A proline in a short loop between two strands marked one edge of the binding site on the ATP synthase epsilon chain from Myxococcales. A 71-residue minibinder was varied against this target, each design being made from the running best and compared with it. All structures and binding effects described here were computed, and none was measured.

Target sequence: MNELRLRVITPTRELALDDVLHLRFEADDGARGVMPGHERATDQLREGAVYVRTRAGEVQREQFVATEGGIAVIGPREVVLVSSWAERADEVSALAELVRARETRREAIDRAAKALGRQRETALRRALTKLKREVSW

Starting binder: DSEEKFEKVWDAVLKMIKDEIPEDEANGITITFLIEEKTIIFETKKGNVFAFDAGNKKILRKAVKAIAEAN

Predicted complex (target, then binder):
Amino acid sequence: MNELRLRVITPTRELALDDVLHLRFEADDGARGVMPGHERATDQLREGAVYVRTRAGEVQREQFVATEGGIAVIGPREVVLVSSWAERADEVSALAELVRARETRREAIDRAAKALGRQRETALRRALTKLKREVSW
Amino acid sequence: DSEEKFEKVWDAVLKMIKDEIPEDEANGITITFLIEEKTIIFETKKGNVFAFDAGNKKILRKAVKAIAEAN
Repeated sequence: MNELRLRVITPTRELALDDVLHLRFEADDGARGVMPGHERATDQLREGAVYVRTRAGEVQREQFVATEGGIAVIGPREVVLVSSWAERADEVSALAELVRARETRREAIDRAAKALGRQRETALRRALTKLKREVSW
Repeated sequence: DSEEKFEKVWDAVLKMIKDEIPEDEANGITITFLIEEKTIIFETKKGNVFAFDAGNKKILRKAVKAIAEAN
């Protein structure tokens, strides 16, 4: 049985959709369609909706995953997306509402993060020096 | 004392990252640890930036594996 699994990894959780027949997303170089058996590839995932069609018994089910972009790792039986934010919905209208709520909250969070950024930079300088030396081999 | 506690968490995270990323594939990945926020930030060669909770090791390990594979 040729089946594909979608995994979406965000800072707080992993979303997983099994029995994927087809998925489609926007990448930096255009739209990407993936079905089971796709050769290995990687893409830069653009912000937007990922269309997913799965098999649920004898019927097919449409689902949508909104992400704020990131990376996509594509294989023959699995696609892994990494994004800073993602939500799943069964309908486009529900997804649009989730995206709208996030955009409003994101603007407020961005303003707060900028206000706190200099406090964080002061605390981080000691850790950054150690980290960059060990990882940049 | 807080700094010593964070250094222990930091060493464990670095060990995990080194286990998941071969040295020849680590080029271009910048990793920053925000101590007070308990956050780890990855910046990839192509400019992706991800921020993860340092305390959620299960999610962090999965993300590191995918980031390394895409690098």

At the start, the binder's fourth strand placed F52 against that proline, P11, and F50 against the target's G70, I71, V82 and S83, while binder N48 hydrogen-bonded to target Q44 and the backbone of G70. The binder's second helix met the target's R13, E14, I71 and V73. Elsewhere, binder W10, D11 and A26 reached K130 and W137 near the target's C-terminus.

## Design 1

N27→E + F42→L + I59→L was predicted to bind better and became the running best. Only position 59, in the binder's second helix, made steady target contact: isoleucine had lain against R13 and E14, and leucine also reached T12. The pose shifted, bringing binder F52 onto target T10, while lost contacts included the salt bridge from binder D11 and the hydrogen bond to the target's G70 backbone. Leucine may have fitted this turn better, but no change was tested alone.

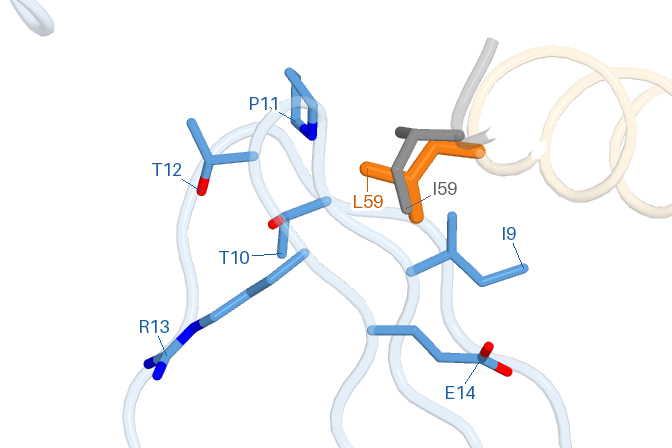
I59→L beside target residues I9 to E14, with the old side chain in gray, the new one in orange and the target in blue. Here and below, any dashes link polar atoms that lie close in one sampled model; the text follows the consensus of the predictions, so the two can differ.

## Design 2

Predicted binding was worse with E7→A + E27→M + I35→A, and the changes were dropped. None of the original residues had touched the target steadily. Binder M27 now rested on target W137, A7 grazed R133, and A35 remained clear. Binder K62 and E69 lost contact with target I9 and V73, respectively, but no single cause stood out.

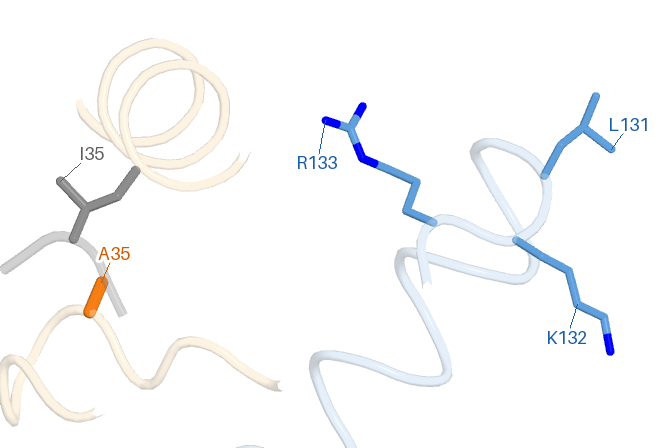
I35→A with target L131, K132 and R133.

## Design 3

A26→Y + T30→R + I31→N was predicted to bind far worse. No reliable pose emerged. In the running best, A26 of the binder's first strand had touched target W137, whereas T30 and I31 of the second had no steady partner. Crowding by tyrosine, or destabilization of the strand by asparagine, could have contributed.

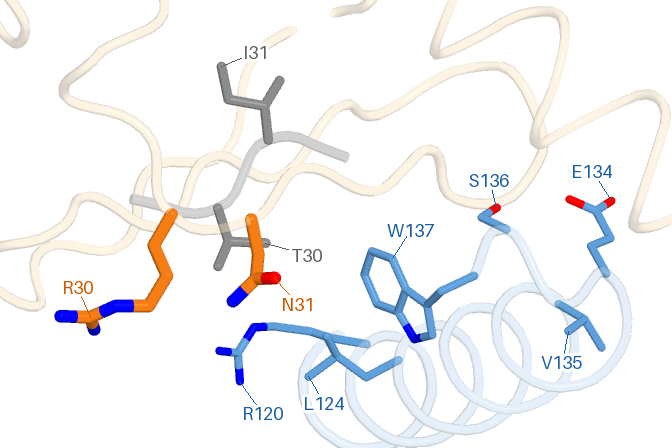
I31→N and T30→R with target R120, L124 and E134 to W137.

## Design 4

The single change E36→I gave worse predicted binding. This binder loop residue had made no steady contact, and isoleucine settled against target L131. Other contacts came and went, including a new approach between binder E43 and target E134. Those like charges may have been unfavorable, and the added hydrophobic contact brought no net benefit.

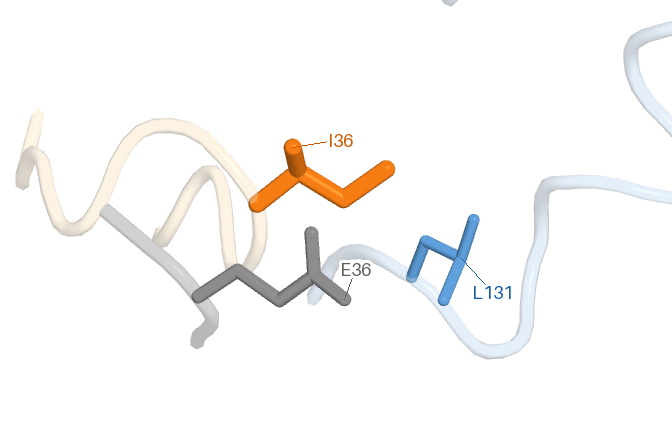
E36→I beside target L131.

## Design 5

With L34→W, the binder was predicted to bind worse. Leucine, in the binder's second strand, had rested against target L116, whereas tryptophan lay against Q119 and R120. The large indole thus traded an aliphatic partner for polar ones, probably a poorer match.

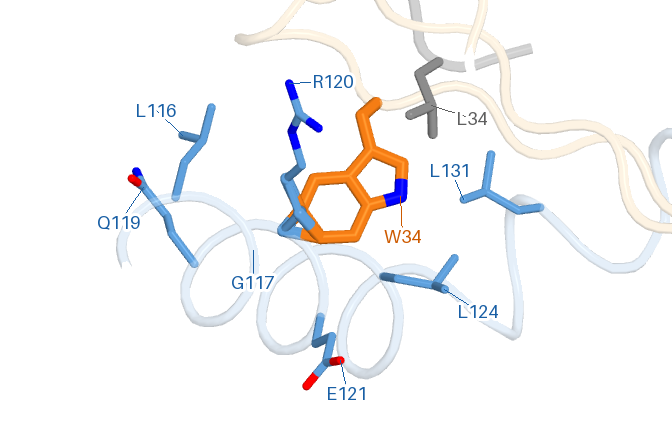
L34→W among target residues including L116, Q119 and R120.

## Design 6

T30→M + T44→E + N48→T was predicted to bind worse, and the pose moved. Binder M30, at a position previously without steady contact, skimmed target R125 to A127. Binder T48 kept the hydrogen bond to target Q44 but lost the contact with I71, which binder E44 now met more fully than threonine had. A carboxylate against this hydrophobic side chain may have been costly, although the changes were not separated.

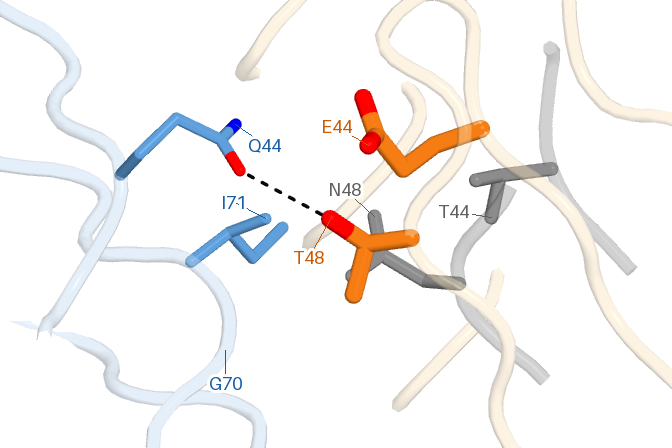
N48→T and T44→E with target Q44, G70 and I71.

## Design 7

A51→P left predicted binding about the same and was not kept. Alanine, in the binder's fourth strand, had only brushed target P11, while proline rested on I109. Proline often disrupts strands but appeared tolerable here. Contacts from binder F52 to target T10 and binder E69 to target V73 disappeared as others formed, suggesting that neither was indispensable.

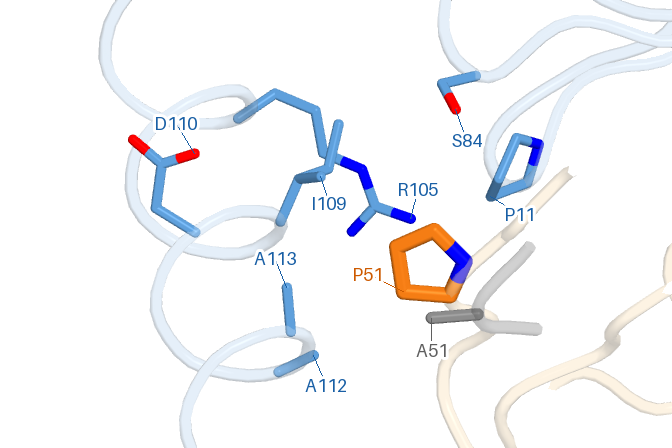
A51→P with target residues including P11, S84 and I109.

## Design 8

The model predicted worse binding for F52→Y. Phenylalanine, on the binder's fourth strand, had covered target T10 and P11, and tyrosine retained only P11. The added hydroxyl may have been awkward to accommodate against a largely nonpolar surface. Loss of T10 alone was an unconvincing explanation, since design 7 had tolerated it.

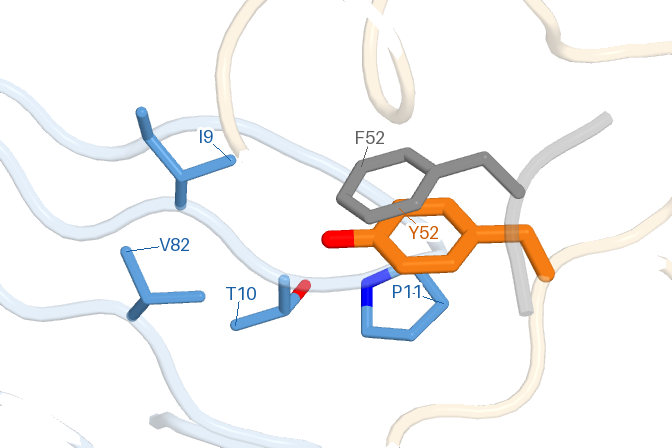
F52→Y with target I9, T10, P11 and V82.

## Design 9

For E27→R + L59→Y + A70→E, predicted binding was far worse. The complex could not be placed with confidence. Binder E27 had lacked a steady partner, but L59 had lain along target T12 to E14, and A70 against T42. A bulky ring and a new charge at these two contacts of the second helix were both plausible causes.

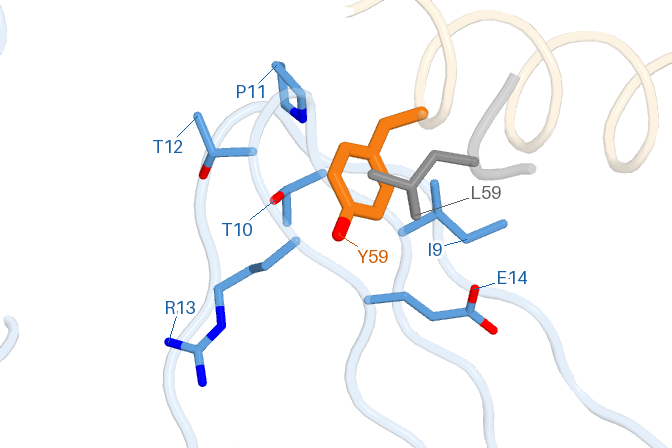
L59→Y beside target I9 to E14.

## Design 10

E36→K + F52→M was predicted to bind far worse, with no dependable pose. The first change reversed a binder loop charge that had no steady target contact. The second replaced the ring on target T10 and P11 with a flexible chain, possibly sacrificing the flat surface that suits a proline.

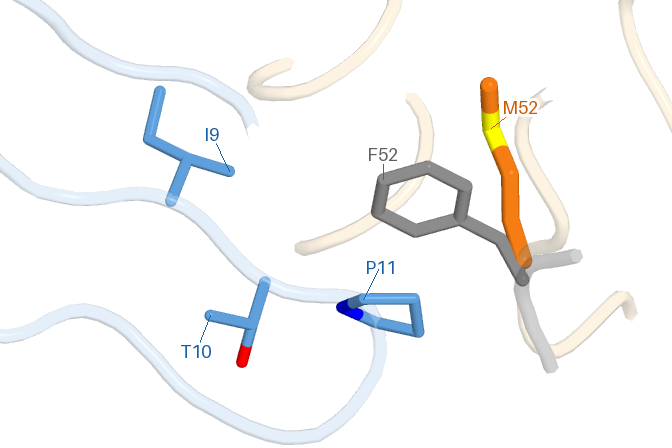
F52→M with target I9, T10 and P11, the variant laid onto the earlier design's pose.

## Design 11

On its own, N48→M made predicted binding far worse. Asparagine, in the binder's fourth strand, had hydrogen-bonded to target Q44 and touched I71. Methionine lay against Q44, G70 and I71 without that bond, and binder L34 and F52 lost contact with target L116 and T10, respectively. Leaving the glutamine amide without its partner probably mattered. Design 6 had kept the bond and suffered less, although it carried other changes too.

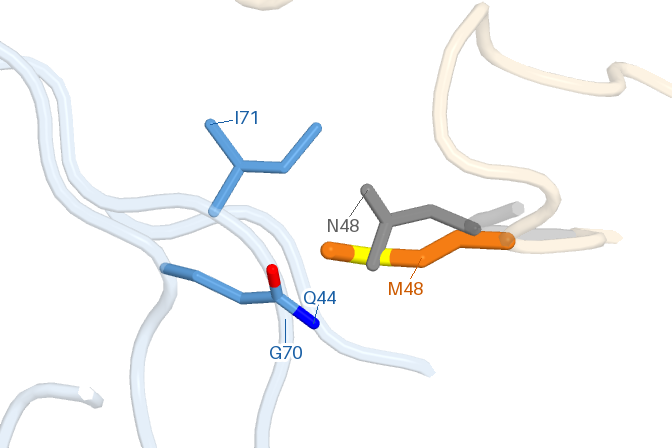
N48→M with target Q44, G70 and I71.

## Design 12

Far worse binding was predicted for E27→Q + I31→A + A70→I. Binder Q27 and A31, at positions previously without steady contacts, only grazed target W137 and E134, respectively. Binder I70 kept alanine's contact with target T42 and added I71. The contacts did not explain the decline, though shrinking residue 31 may have loosened the binder's own packing.

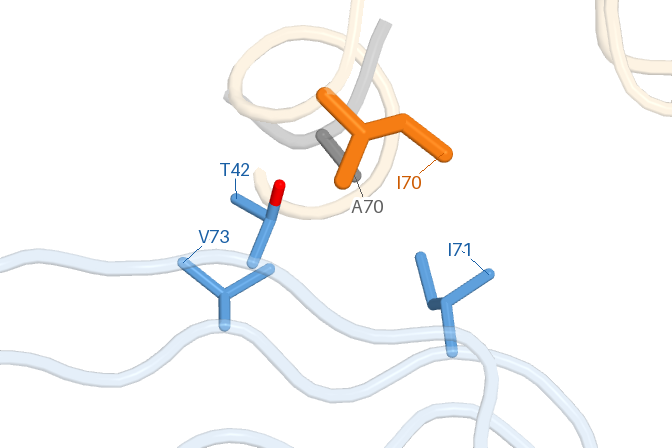
A70→I with target T42, I71 and V73.

## Design 13

The combination I31→Q + V49→L + F52→Y was predicted to bind far worse. It yielded no trustworthy pose. Binder I31 had made no steady contact, V49 had just reached target S84, and F52 had covered T10 and P11. Tyrosine had already been unfavorable alone, and the larger drop suggested a further cost from the other changes, perhaps the polar residue at 31.

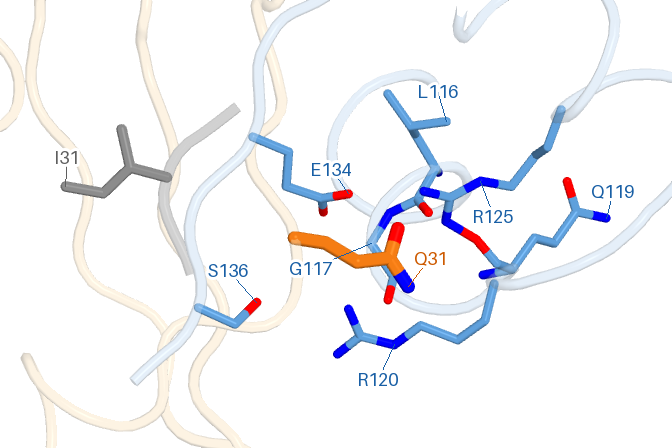
I31→Q with target residues including L116, R120, E134 and S136, the variant laid onto the earlier design's pose.

## Design 14

I17→M + F33→L + L59→E gave far worse predicted binding, and the pose was unresolved. I17, in the binder's first helix, had touched target W137, while F33 had no steady partner. Glutamate at 59 removed a hydrophobic contact with target T12 to E14 and might have been repelled by E14, despite the neighboring R13. Its share of the loss was unknown.

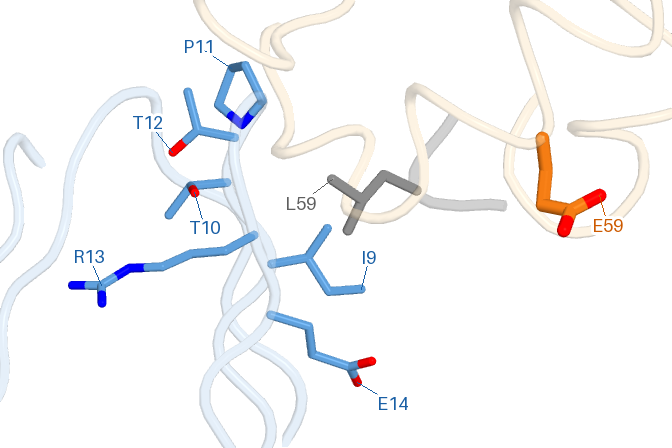
L59→E with target I9 to E14, the variant laid onto the earlier design's pose.

## Design 15

With I41→R + F52→L, predicted binding was far worse. No convincing pose was found. I41, in the binder's third strand, had lain against target L116, and F52 against T10 and P11. Either a charge beside the leucine or the loss of the ring on the proline could have been responsible.

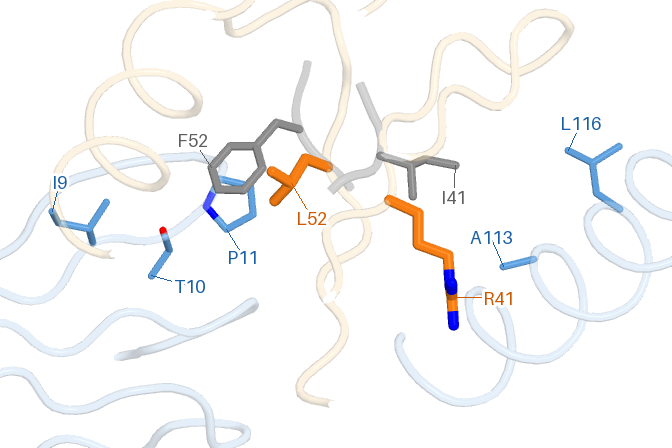
F52→L and I41→R with target I9, T10, P11, A113 and L116.

## Design 16

I31→L was predicted to bind better and was carried forward in the running best. Isoleucine, in the binder's second strand, had made no steady contact. Leucine met target W137 and formed a backbone-to-backbone hydrogen bond with V135. Because either residue could make that bond, leucine's shape presumably helped the target's tail settle alongside the strand. Binder A66, I67 and A70 also gained contacts with target V80, I71 and V73, respectively, while binder F52 left target T10 and binder E69 left V73.

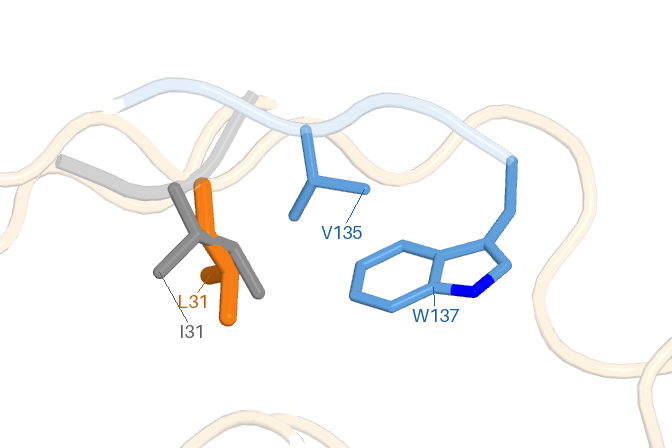
I31→L with target V135 and W137.

## Design 17

Predicted binding was essentially unchanged by D1→S, which was not retained. Neither residue at the binder's N-terminus touched the target steadily, so removing the charge apparently mattered little. Binder T30 gained a contact with target S136 without evident benefit.

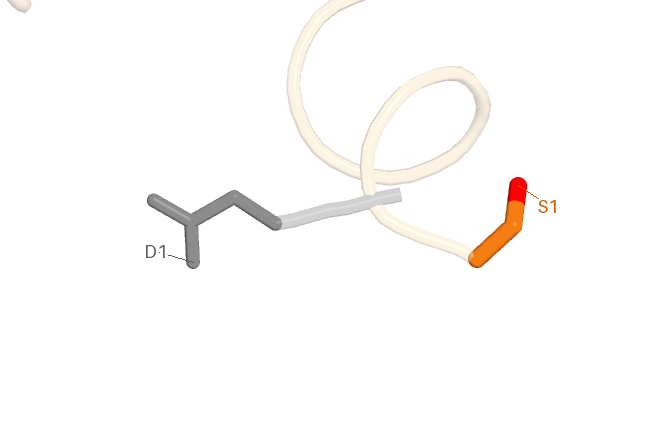
D1→S, with the old binder laid onto the new pose and no target residue near enough to draw.

## Design 18

E20→D + K57→L was predicted to bind better and became the running best. Neither position, one in a binder loop and one in the second helix, made steady target contact before or after. The pose nevertheless shifted, and binder F52 gained target I9, T10 and V82. Binder E7 lost a salt bridge to target R133, and binder W10 left R133 and E134. The effect was presumably indirect and could not be assigned to either change.

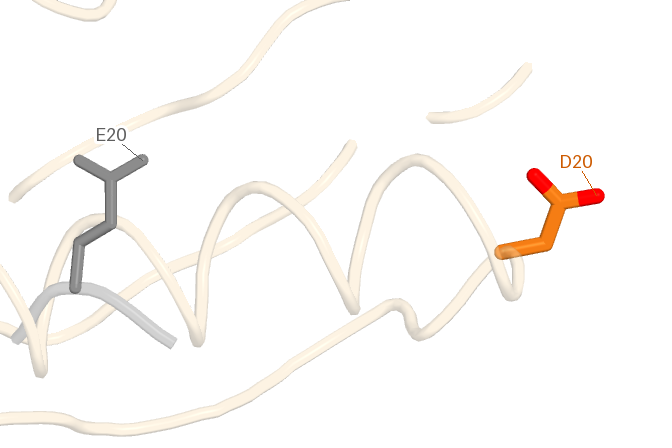
E20→D, with the old binder laid onto the new pose and no target residue near enough to draw.

## The final binder and its site

The best design overall was design 18, carrying E20→D + N27→E + I31→L + F42→L + K57→L + I59→L. It was predicted to bind far better than the starting binder, with a confidently modelled interface.

Final binder: DSEEKFEKVWDAVLKMIKDDIPEDEAEGITLTFLIEEKTIILETKKGNVFAFDAGNLKLLRKAVKAIAEAN

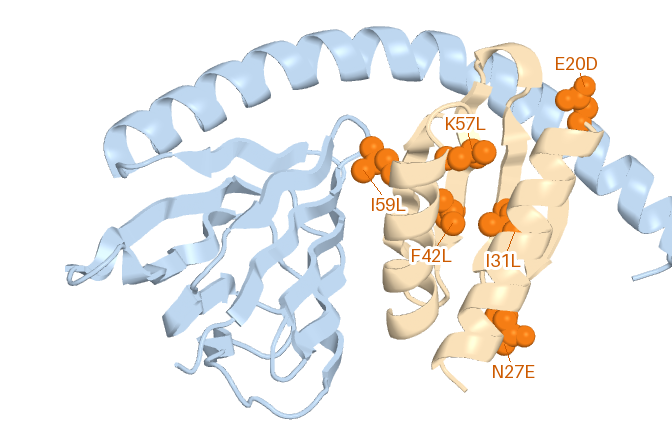
The whole final complex, with the target in pale blue, the binder in pale orange and side chains differing from the start as orange spheres.

The predictions favored a hydrophobic center with polar contacts around it, supplied mainly by the binder's fourth strand and second helix. Binder F52 covered target I9, T10, P11 and V82, and every design that replaced it fared worse. Binder F50, never varied, covered target G70, I71, V82 and S83. Position 48 favored asparagine, which both hydrogen-bonded to target Q44 and touched I71, with binder K46 also against Q44.

Along the helix, the favored designs had leucine at 59 against target P11 to R13, isoleucine at 67 against I71 and V82, and a small alanine at 70 against T42 and I71. Binder K62 and E69 formed salt bridges with target E14 and R40, respectively, although K62 also lay near the like charge of R7. Binder position 31 favored leucine, even though its contacts with the target's tail were not among those defining the final interface.

The predictions most clearly disfavored methionine at binder position 48, tyrosine at 52, tryptophan at 34 and isoleucine at 36. Evidence from combined changes also argued against nonaromatic residues at 52, small or polar residues at 31, and bulky or charged residues at 59 and 70. Extra hydrophobic contact was not enough to improve predicted binding, and was least favored where it replaced the hydrogen bond to target Q44.